Nanobody mutations against a bacterial HPt domain

The target is a bacterial HPt domain-containing protein, from a family known for relaying phosphoryl groups through a histidine. The site is a mostly helical surface that mixes hydrophobic and charged side chains.

Target sequence: MSTEKIRVAIDPDLQDLIPGFLENRGKDLGKMREALLAEDLEILRSIGHSLKGVGGGYGFHRISEIGAAIETSAKAGDLDSITPQLDNLADYLERLEVVYE

Starting nanobody (VHH, 125 residues): QVQLVETGGGLVQPGGSLRLSCTASGFLFGISAMNWVRQAPGKGLEWLSGIDAFTNRKYYADSVKGRFTISRDNAKNTLYLQMNSLQPDDTAVYFCAKTGGRGILVNLDPPGVIWGQGTQVTVSS

Modelled complex:
């Protein structure tokens, strides 16, 4: 498993918002893990849709990509494809190193 | 105002078990990697275990692997250490800790480490 950091440059004007943003992504991850165990496709679709939208607004394009993939898989009823996407999100958040430029 | 408060220490017989708790306040616990560290009498600090914030991956020093289990409950801002098969050389003050940075404590040297007050664990027959 890679331990290499993922550096993302973010507008310094957003600096005060980033810790709360990351906390909310952790909560989304927890909710999606519970929804996956419950096989609740609508919760997975809804959170995937939200991730798709908010990731790009901050400059976290990988979060938007993962959100889109989760939303697509949830619409298709494909629970098996969602598990690795939750792992991808968790790994991204863990390796993320935000810099302000 | 950042605080870490350890509880659950005490006196146990060899082979016994204890569960330590660490309650956090004043920072975002859910995005922080967390650690357990101990200091035996007359010795330096020893890193025991760490847990990632998002992956929940767990890490253990060889001296405690298989006997200790780290866990966290982000809803309660609480870190746990389940300690089994305790022996006299586990006698120490146990601390929870977070780094100033993003990772677990690999070396006990980084600036900005936040420590709790510690809880005494004594293993004696």
């Amino acid at each position: 498993m890679s331990t290499e950091k993922i550096r993302v440059a973010i507008d310094p004007d957003l600096q005060d918002l980033i810790p709360g943003f990351l906390e909310n992504r952790g909560k989304d991850l927890g909710k999606m893990r519970e929804a996956l165990l419950a096989e609740d496709l609508e919760i997975l679709r809804s959170i995937g849709h939200s991730l798709k939208g908010v990731g790009g607004g901050y400059g976290f394009h990988r979060i938007s990509e993962i959100g889109a993939a989760i939303e697509t898989s949830a619409k298709a009823g494909d629970l098996d494809s969602i598990t690795p996407q939750l792992d991808n999100l968790a790994d991204y958040l863990e390796r993320l190193e935000v810099v302000y430029e | 105002q950042v605080q870490l408060v350890e509880t659950g220490g005490g006196l146990v017989q060899p082979g016994g078990s204890l569960r330590l708790s660490c309650t956090a306040s004043g920072f975002l616990f859910g995005i922080s990697a967390m650690n357990w560290v101990r200091q035996a009498p007359g010795k330096g600090l020893e890193w025991l275990s760490g847990i990632d914030a998002f992956t929940n991956r767990k890490y253990y020093a060889d001296s405690v692997k298989g006997r200790f289990t780290i866990s966290r409950d982000n809803a309660k801002n609480t870190l746990y250490l389940q300690m089994n098969s305790l022996q006299p050389d586990d006698t120490a003050v146990y601390f929870c800790a977070k780094t100033g940075g993003r990772g677990i404590l690999v070396n006990l040297d980084p600036p900005g480490v936040i420590w709790g007050q510690g809880t005494q664990v004594t293993v004696s027959s």

All structures and binding outcomes here come from computational prediction, not measurement. Residues are numbered sequentially along each chain, without an antibody numbering scheme.

In the starting design, Leu28 and Ile31 of CDR1 rest against target Pro19 and Glu23, and Ile31 also reaches Leu22. CDR2 residues Asp52 to Thr55 gather around target Glu94, while Arg102 of CDR3 hydrogen-bonds to the target backbone at Leu93 and Leu96. Each design is made from, and compared with, the best one so far, called the parent.

1. Grafting L28T+I31M onto the parent is predicted to loosen its grip greatly. Binder Leu28 and Ile31 cover the target around Pro19 and Glu23, but the variant has no reliable pose from which to read new contacts. Threonine is smaller and more polar than leucine, and methionine more flexible than isoleucine, so either could spoil that cover.

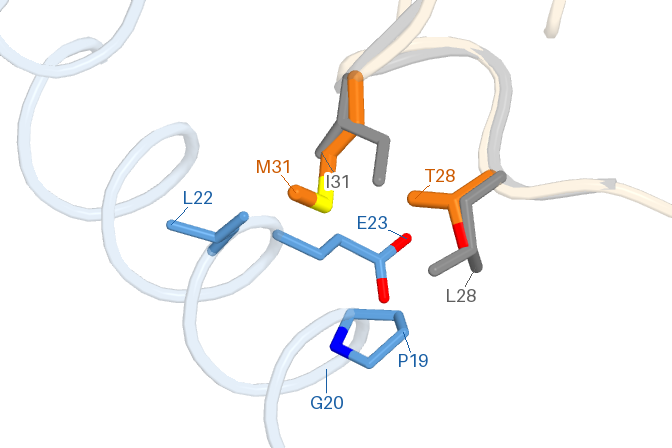
L28T+I31M laid onto the parent's pose near target Pro19, Leu22 and Glu23, with old side chains gray, new ones orange and target residues blue. Throughout, dashed lines are the polar contacts of just the one model drawn; the text follows the consensus of the predictions, so the two can differ.

2. Variant I31F is predicted to be strongly affinity-lowering. Isoleucine fits against target Pro19, Leu22 and Glu23, whereas the phenylalanine variant cannot be placed with confidence. As a single mutation, this suggests that hydrophobicity is not enough at binder position 31, where a rigid ring is probably too bulky.

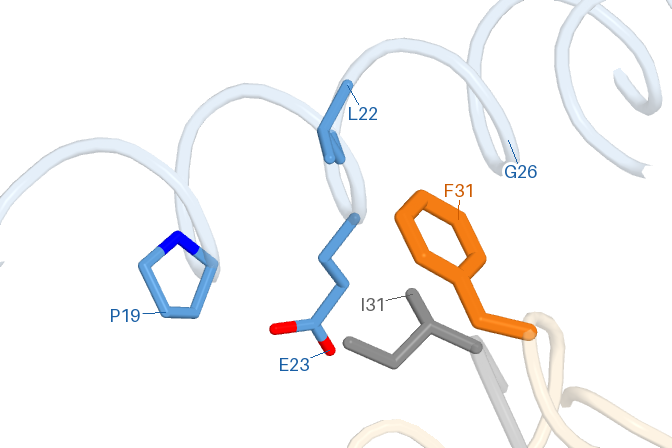
I31F beside target Pro19, Leu22, Glu23 and Gly26.

3. The S32Y+V113I variant's modelled engagement with the target intensifies. Neither position, in CDR1 and CDR3 respectively, keeps a steady target contact before or after. Elsewhere, binder Phe54 gains packing against target Leu29, and binder Arg102 against target Leu22. The larger side chains may help by supporting the loops, though their contributions cannot be separated. Both mutations carry forward.

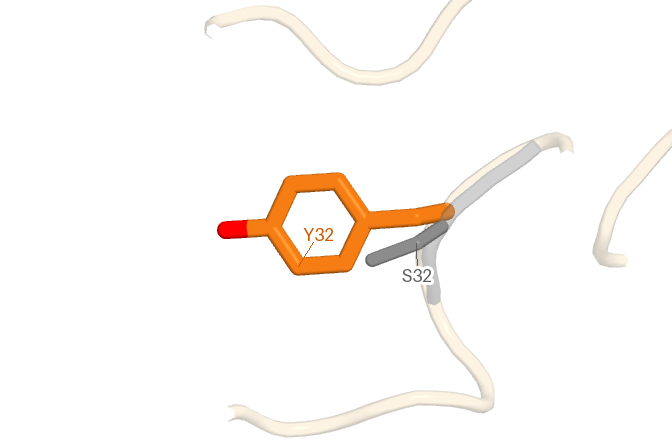
S32Y, with no target residue near enough to draw.

4. With T55F+Y59Q installed, the nanobody is expected to be a far inferior binder. Binder Thr55 lies against target Ala90 and Glu94. Phe55 keeps the backbone hydrogen bond to Glu94 but packs against Asp87, Ala90 and Asp91, and binder Arg57 gains a salt bridge to target Asp91. Position 59 has no lasting contact either way. The lost Glu94 packing may outweigh these gains, or Y59Q may do indirect harm.

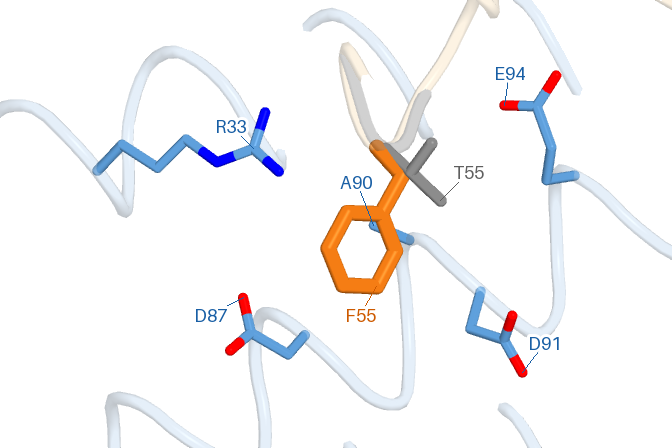
T55F among target Asp87, Ala90, Asp91 and Glu94.

5. If L28Y+R102F is introduced, the computed verdict for binding is severe impairment. In the parent, Leu28 meets target Pro19 and Glu23, while Arg102 leans on target Leu22 and hydrogen-bonds to the backbone of Leu93 and Leu96. No dependable pose emerges for the variant. A phenylalanine side chain cannot donate hydrogen bonds, and tyrosine may also be too large for position 28.

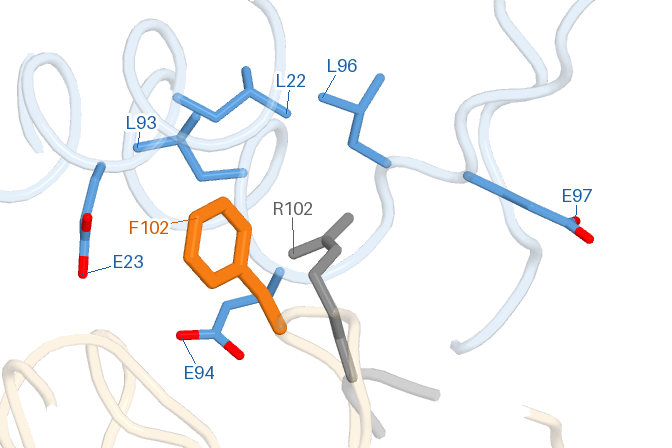
R102F near target Leu22, Leu93, Glu94 and Leu96.

6. For L28T+G103E, predicted binding goes down sharply. Binder Leu28 normally touches target Pro19 and Glu23, Gly103 has no steady partner, and the variant's placement is uncertain. Threonine again removes hydrophobic surface at position 28, but replacing glycine could also restrict the CDR3 backbone beside Arg102.

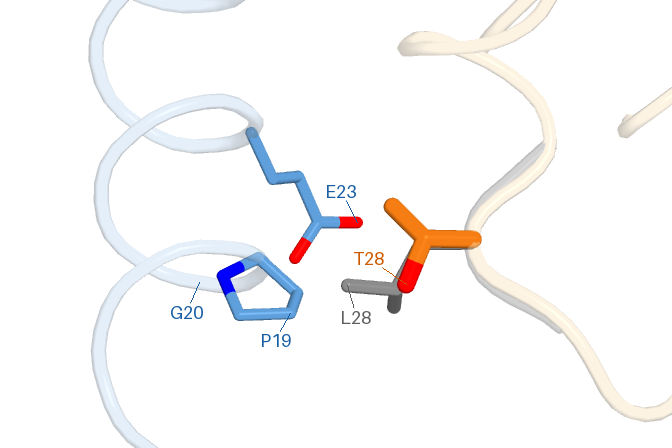
L28T laid onto the parent's pose near target Pro19, Gly20 and Glu23.

7. Putting L28K+Y59K on the parent greatly loosens its modelled grip. Lysine at binder position 28 might look like a partner for target Glu23, but no trustworthy pose supports that pairing. A charge may be a poor substitute for leucine's packing against target Pro19. Binder Tyr59 has no regular target contact, although its replacement could still matter.

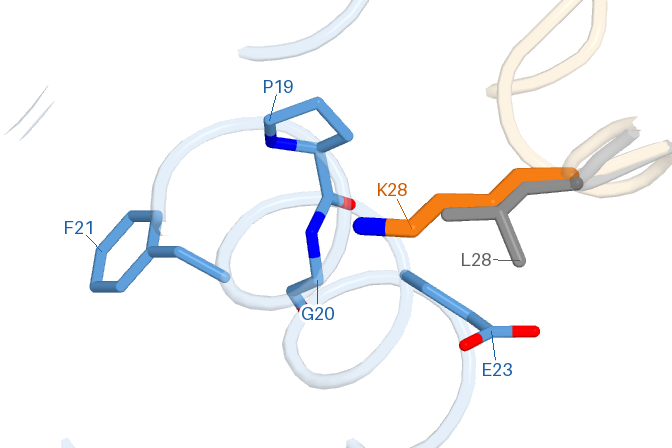
L28K laid onto the parent's pose near target Pro19, Gly20, Phe21 and Glu23.

8. Variant I31L+A53K is computed to lower affinity by a wide margin. Binder Leu31 still meets target Pro19, Leu22 and Glu23, and Lys53 keeps alanine's backbone hydrogen bond to target Glu94 while adding a salt bridge to it. However, binder Arg102 loses its packing with target Leu22 and its bond to the Leu93 backbone. One or both mutations may shift the fit at a cost the salt bridge cannot repay.

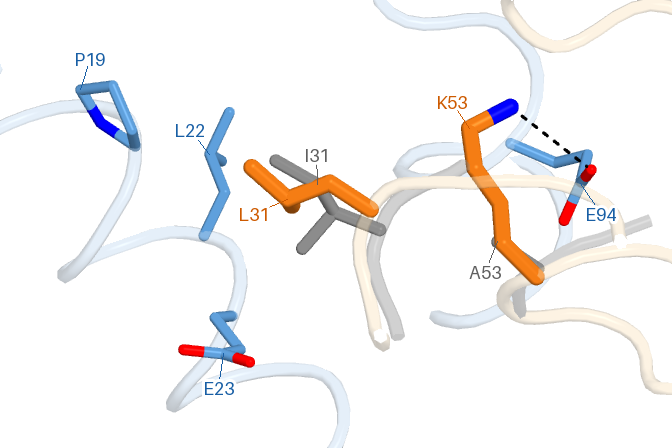
I31L+A53K with target Pro19, Leu22, Glu23 and Glu94.

9. The I31M+N56T variant's predicted engagement fades badly. Binder Met31 retains target Pro19 but gives up isoleucine's contacts with Leu22 and Glu23, and binder Arg102 also comes off Leu22. Position 56 only grazes target Arg33 as either residue. The thinner packing makes methionine the likelier cause, without isolating it.

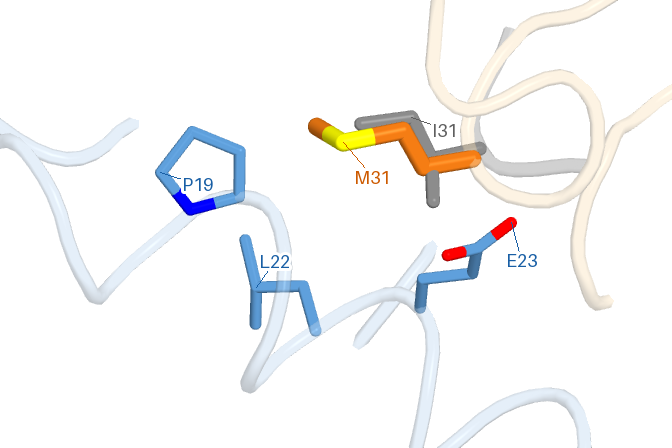
I31M beside target Pro19, Leu22 and Glu23.

10. With L28N+R102H in place, the design is expected to bind much more weakly. It has no well-defined pose, so the explanation rests on the parent's contacts. Asparagine puts a polar amide where leucine meets target Pro19, and histidine probably lacks arginine's reach to the target backbone at Leu93 and Leu96. Either could account for the drop.

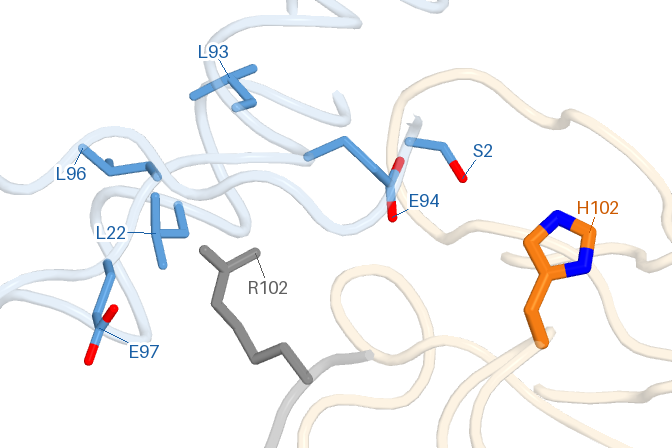
R102H laid onto the parent's pose near target Leu22, Leu93, Glu94 and Leu96.

11. If N56L is introduced, the predicted verdict is improved binding. Both asparagine and leucine at this CDR2 position only brush target Arg33, so the contacts do not explain the gain. A nonpolar side chain may be easier to shield from water at the edge of the interface, or may favor a useful loop shape. N56L joins the parent.

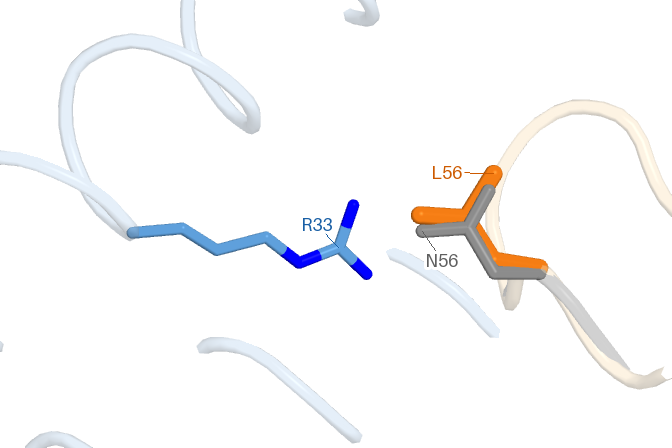
N56L near target Arg33.

12. For L28I+P110A, computed binding goes up. Binder Ile28 meets the same target residues as leucine, Pro19 and Glu23, and position 110 in CDR3 makes no steady contact in either form. Isoleucine stays aliphatic and its different branching may fit better, or removing proline may relax CDR3. Both mutations carry forward, with the credit unresolved.

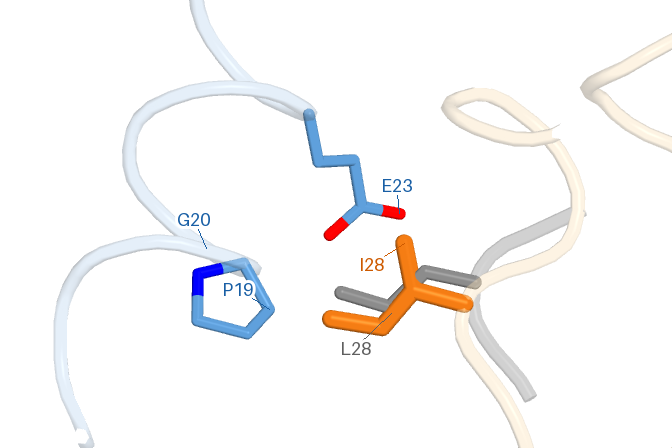
L28I beside target Pro19, Gly20 and Glu23.

13. Adding D52Y+R102P to the parent is predicted to weaken its grip severely. Binder Tyr52 stays against target Glu94 and removes the close pairing of two negative charges, which sounds helpful. Pro102, though, only skims target Leu96, losing arginine's Leu22 packing and its hydrogen bonds to the target backbone. That loss plausibly dominates and could mask any benefit at position 52.

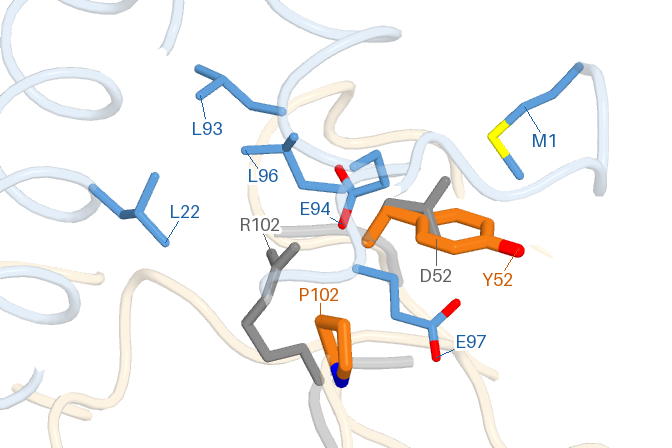
D52Y+R102P with target Leu22, Leu93, Glu94 and Leu96.

14. Variant I31M+V106Y is modelled as strongly affinity-lowering. This time binder Met31 holds only target Leu22, letting go of Pro19 and Glu23, while position 106 has no persistent contact before or after. Binder Arg102 gains a hydrogen bond to the target Glu94 backbone, but binder Phe54 loses a contact that the current parent makes with target Leu22. Methionine again appears to fit poorly, although it is never tested alone.

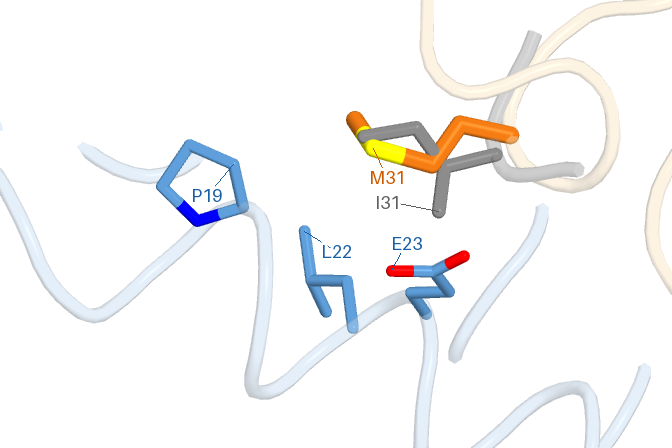
I31M with target Pro19, Leu22 and Glu23.

15. The F54M+L56D variant's engagement is expected to fade drastically. Binder Phe54 nestles among target Leu22, Gly26, Leu29, Ala90, Leu93 and Glu94, with backbone hydrogen bonds to Arg33 and Glu94, whereas Leu56 hardly reaches Arg33. The variant yields no convincing pose. Flexible methionine may fill that space less well than a flat ring, but the aspartate could also be responsible.

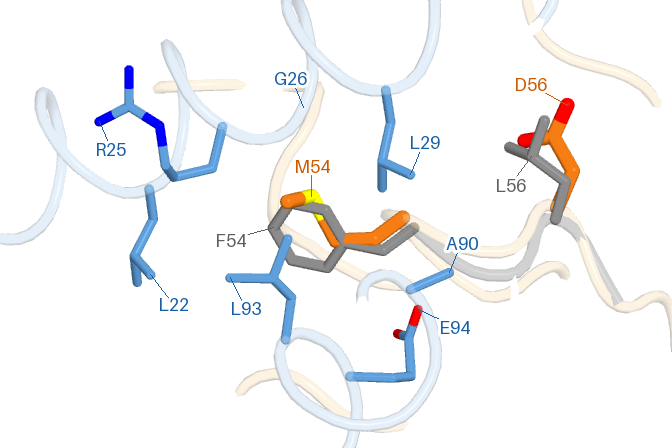
F54M+L56D laid onto the parent's pose near target Leu22, Gly26, Leu29, Ala90, Leu93 and Glu94.

16. With L56D alone installed, the nanobody is predicted to be a far poorer binder. Asp56, like leucine, makes only glancing contact with target Arg33 and forms no salt bridge, so the contacts leave the drop unexplained. Partly burying an unpaired charge may be costly, which would fit leucine also outperforming polar asparagine. The previous design's loss therefore cannot be pinned on F54M.

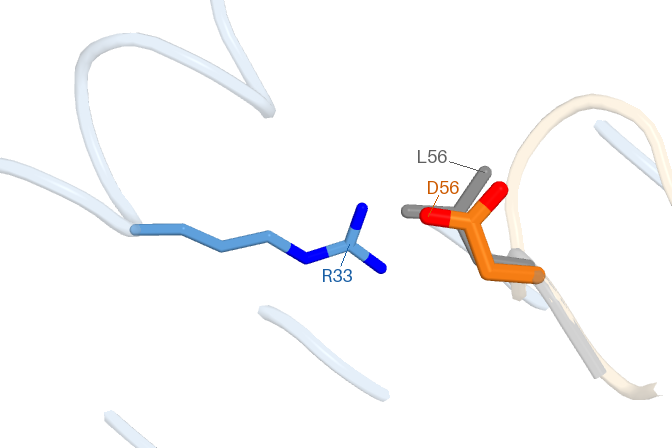
L56D near target Arg33.

17. If T55N is introduced, the computed verdict is impaired binding, though less severely than in the other losses. Binder Asn55 preserves threonine's packing with target Ala90 and Glu94 and the backbone hydrogen bond to Glu94, so the contacts show no cause. Threonine's compact, branched shape may suit this spot better than either an amide or the ring tried earlier.

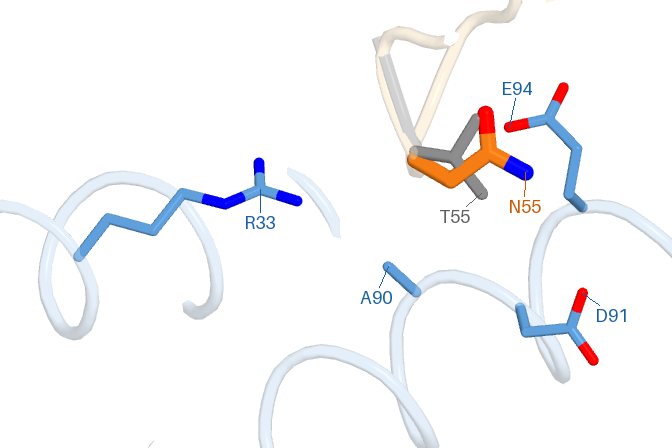
T55N among target Arg33, Ala90, Asp91 and Glu94.

18. For D52S+A53V, predicted binding falls steeply. Binder Ser52 still touches target Glu94, now without a like charge, and Val53 keeps the backbone hydrogen bond to it. Nothing in those contacts accounts for the result. Asp52 may help shape CDR2, or position 53 may have little room beyond alanine, which would also fit the design containing A53K.

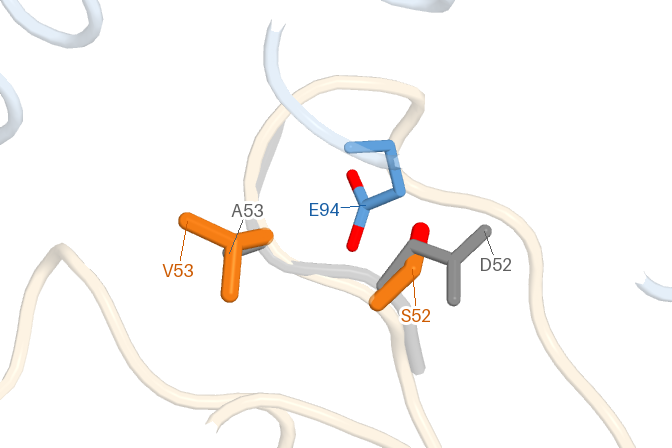
D52S+A53V beside target Glu94.

The best design overall is design 12, which carries L28I+S32Y+N56L+P110A+V113I. It is predicted to bind far better than the start, and its interface is modelled with confidence.

Final sequence: QVQLVETGGGLVQPGGSLRLSCTASGFIFGIYAMNWVRQAPGKGLEWLSGIDAFTLRKYYADSVKGRFTISRDNAKNTLYLQMNSLQPDDTAVYFCAKTGGRGILVNLDAPGIIWGQGTQVTVSS

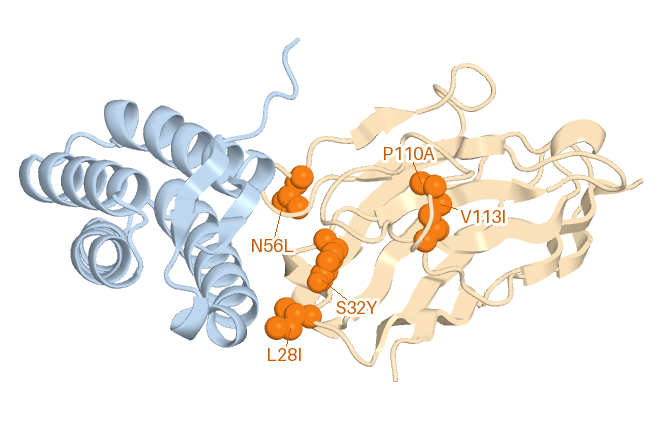
The whole final complex, with the target pale blue, the binder pale orange and side chains that differ from the start as orange spheres.

Against this target, the predictions favor branched aliphatic side chains in CDR1, with binder Ile28 and Ile31 together covering target Pro19, Leu22 and Glu23. In CDR2 they favor keeping Phe54 in the largely hydrophobic patch around target Leu22, Leu29 and Leu93, with compact Asp52, Ala53 and Thr55 around target Glu94. Leucine is the best residue tried at binder position 56, and its neighbor Arg57 touches target Met1 in the final model. In CDR3, Arg102 supplies both packing and hydrogen bonds to the target backbone. Tyr32, Ala110 and Ile113 belong to favored pairs of mutations despite lacking steady target contacts.

The clearest things to avoid, each tested alone, are phenylalanine at binder position 31, aspartate at 56 and, less severely, asparagine at 55. Paired mutations also argue, with less certainty, against polar or aromatic residues at 28, methionine at 31, larger residues at 53 and replacing Arg102. No design that adds a salt bridge or removes the like charge beside target Glu94 comes out ahead, so the predictions favor preserving close packing and backbone hydrogen bonds over chasing charge complementarity.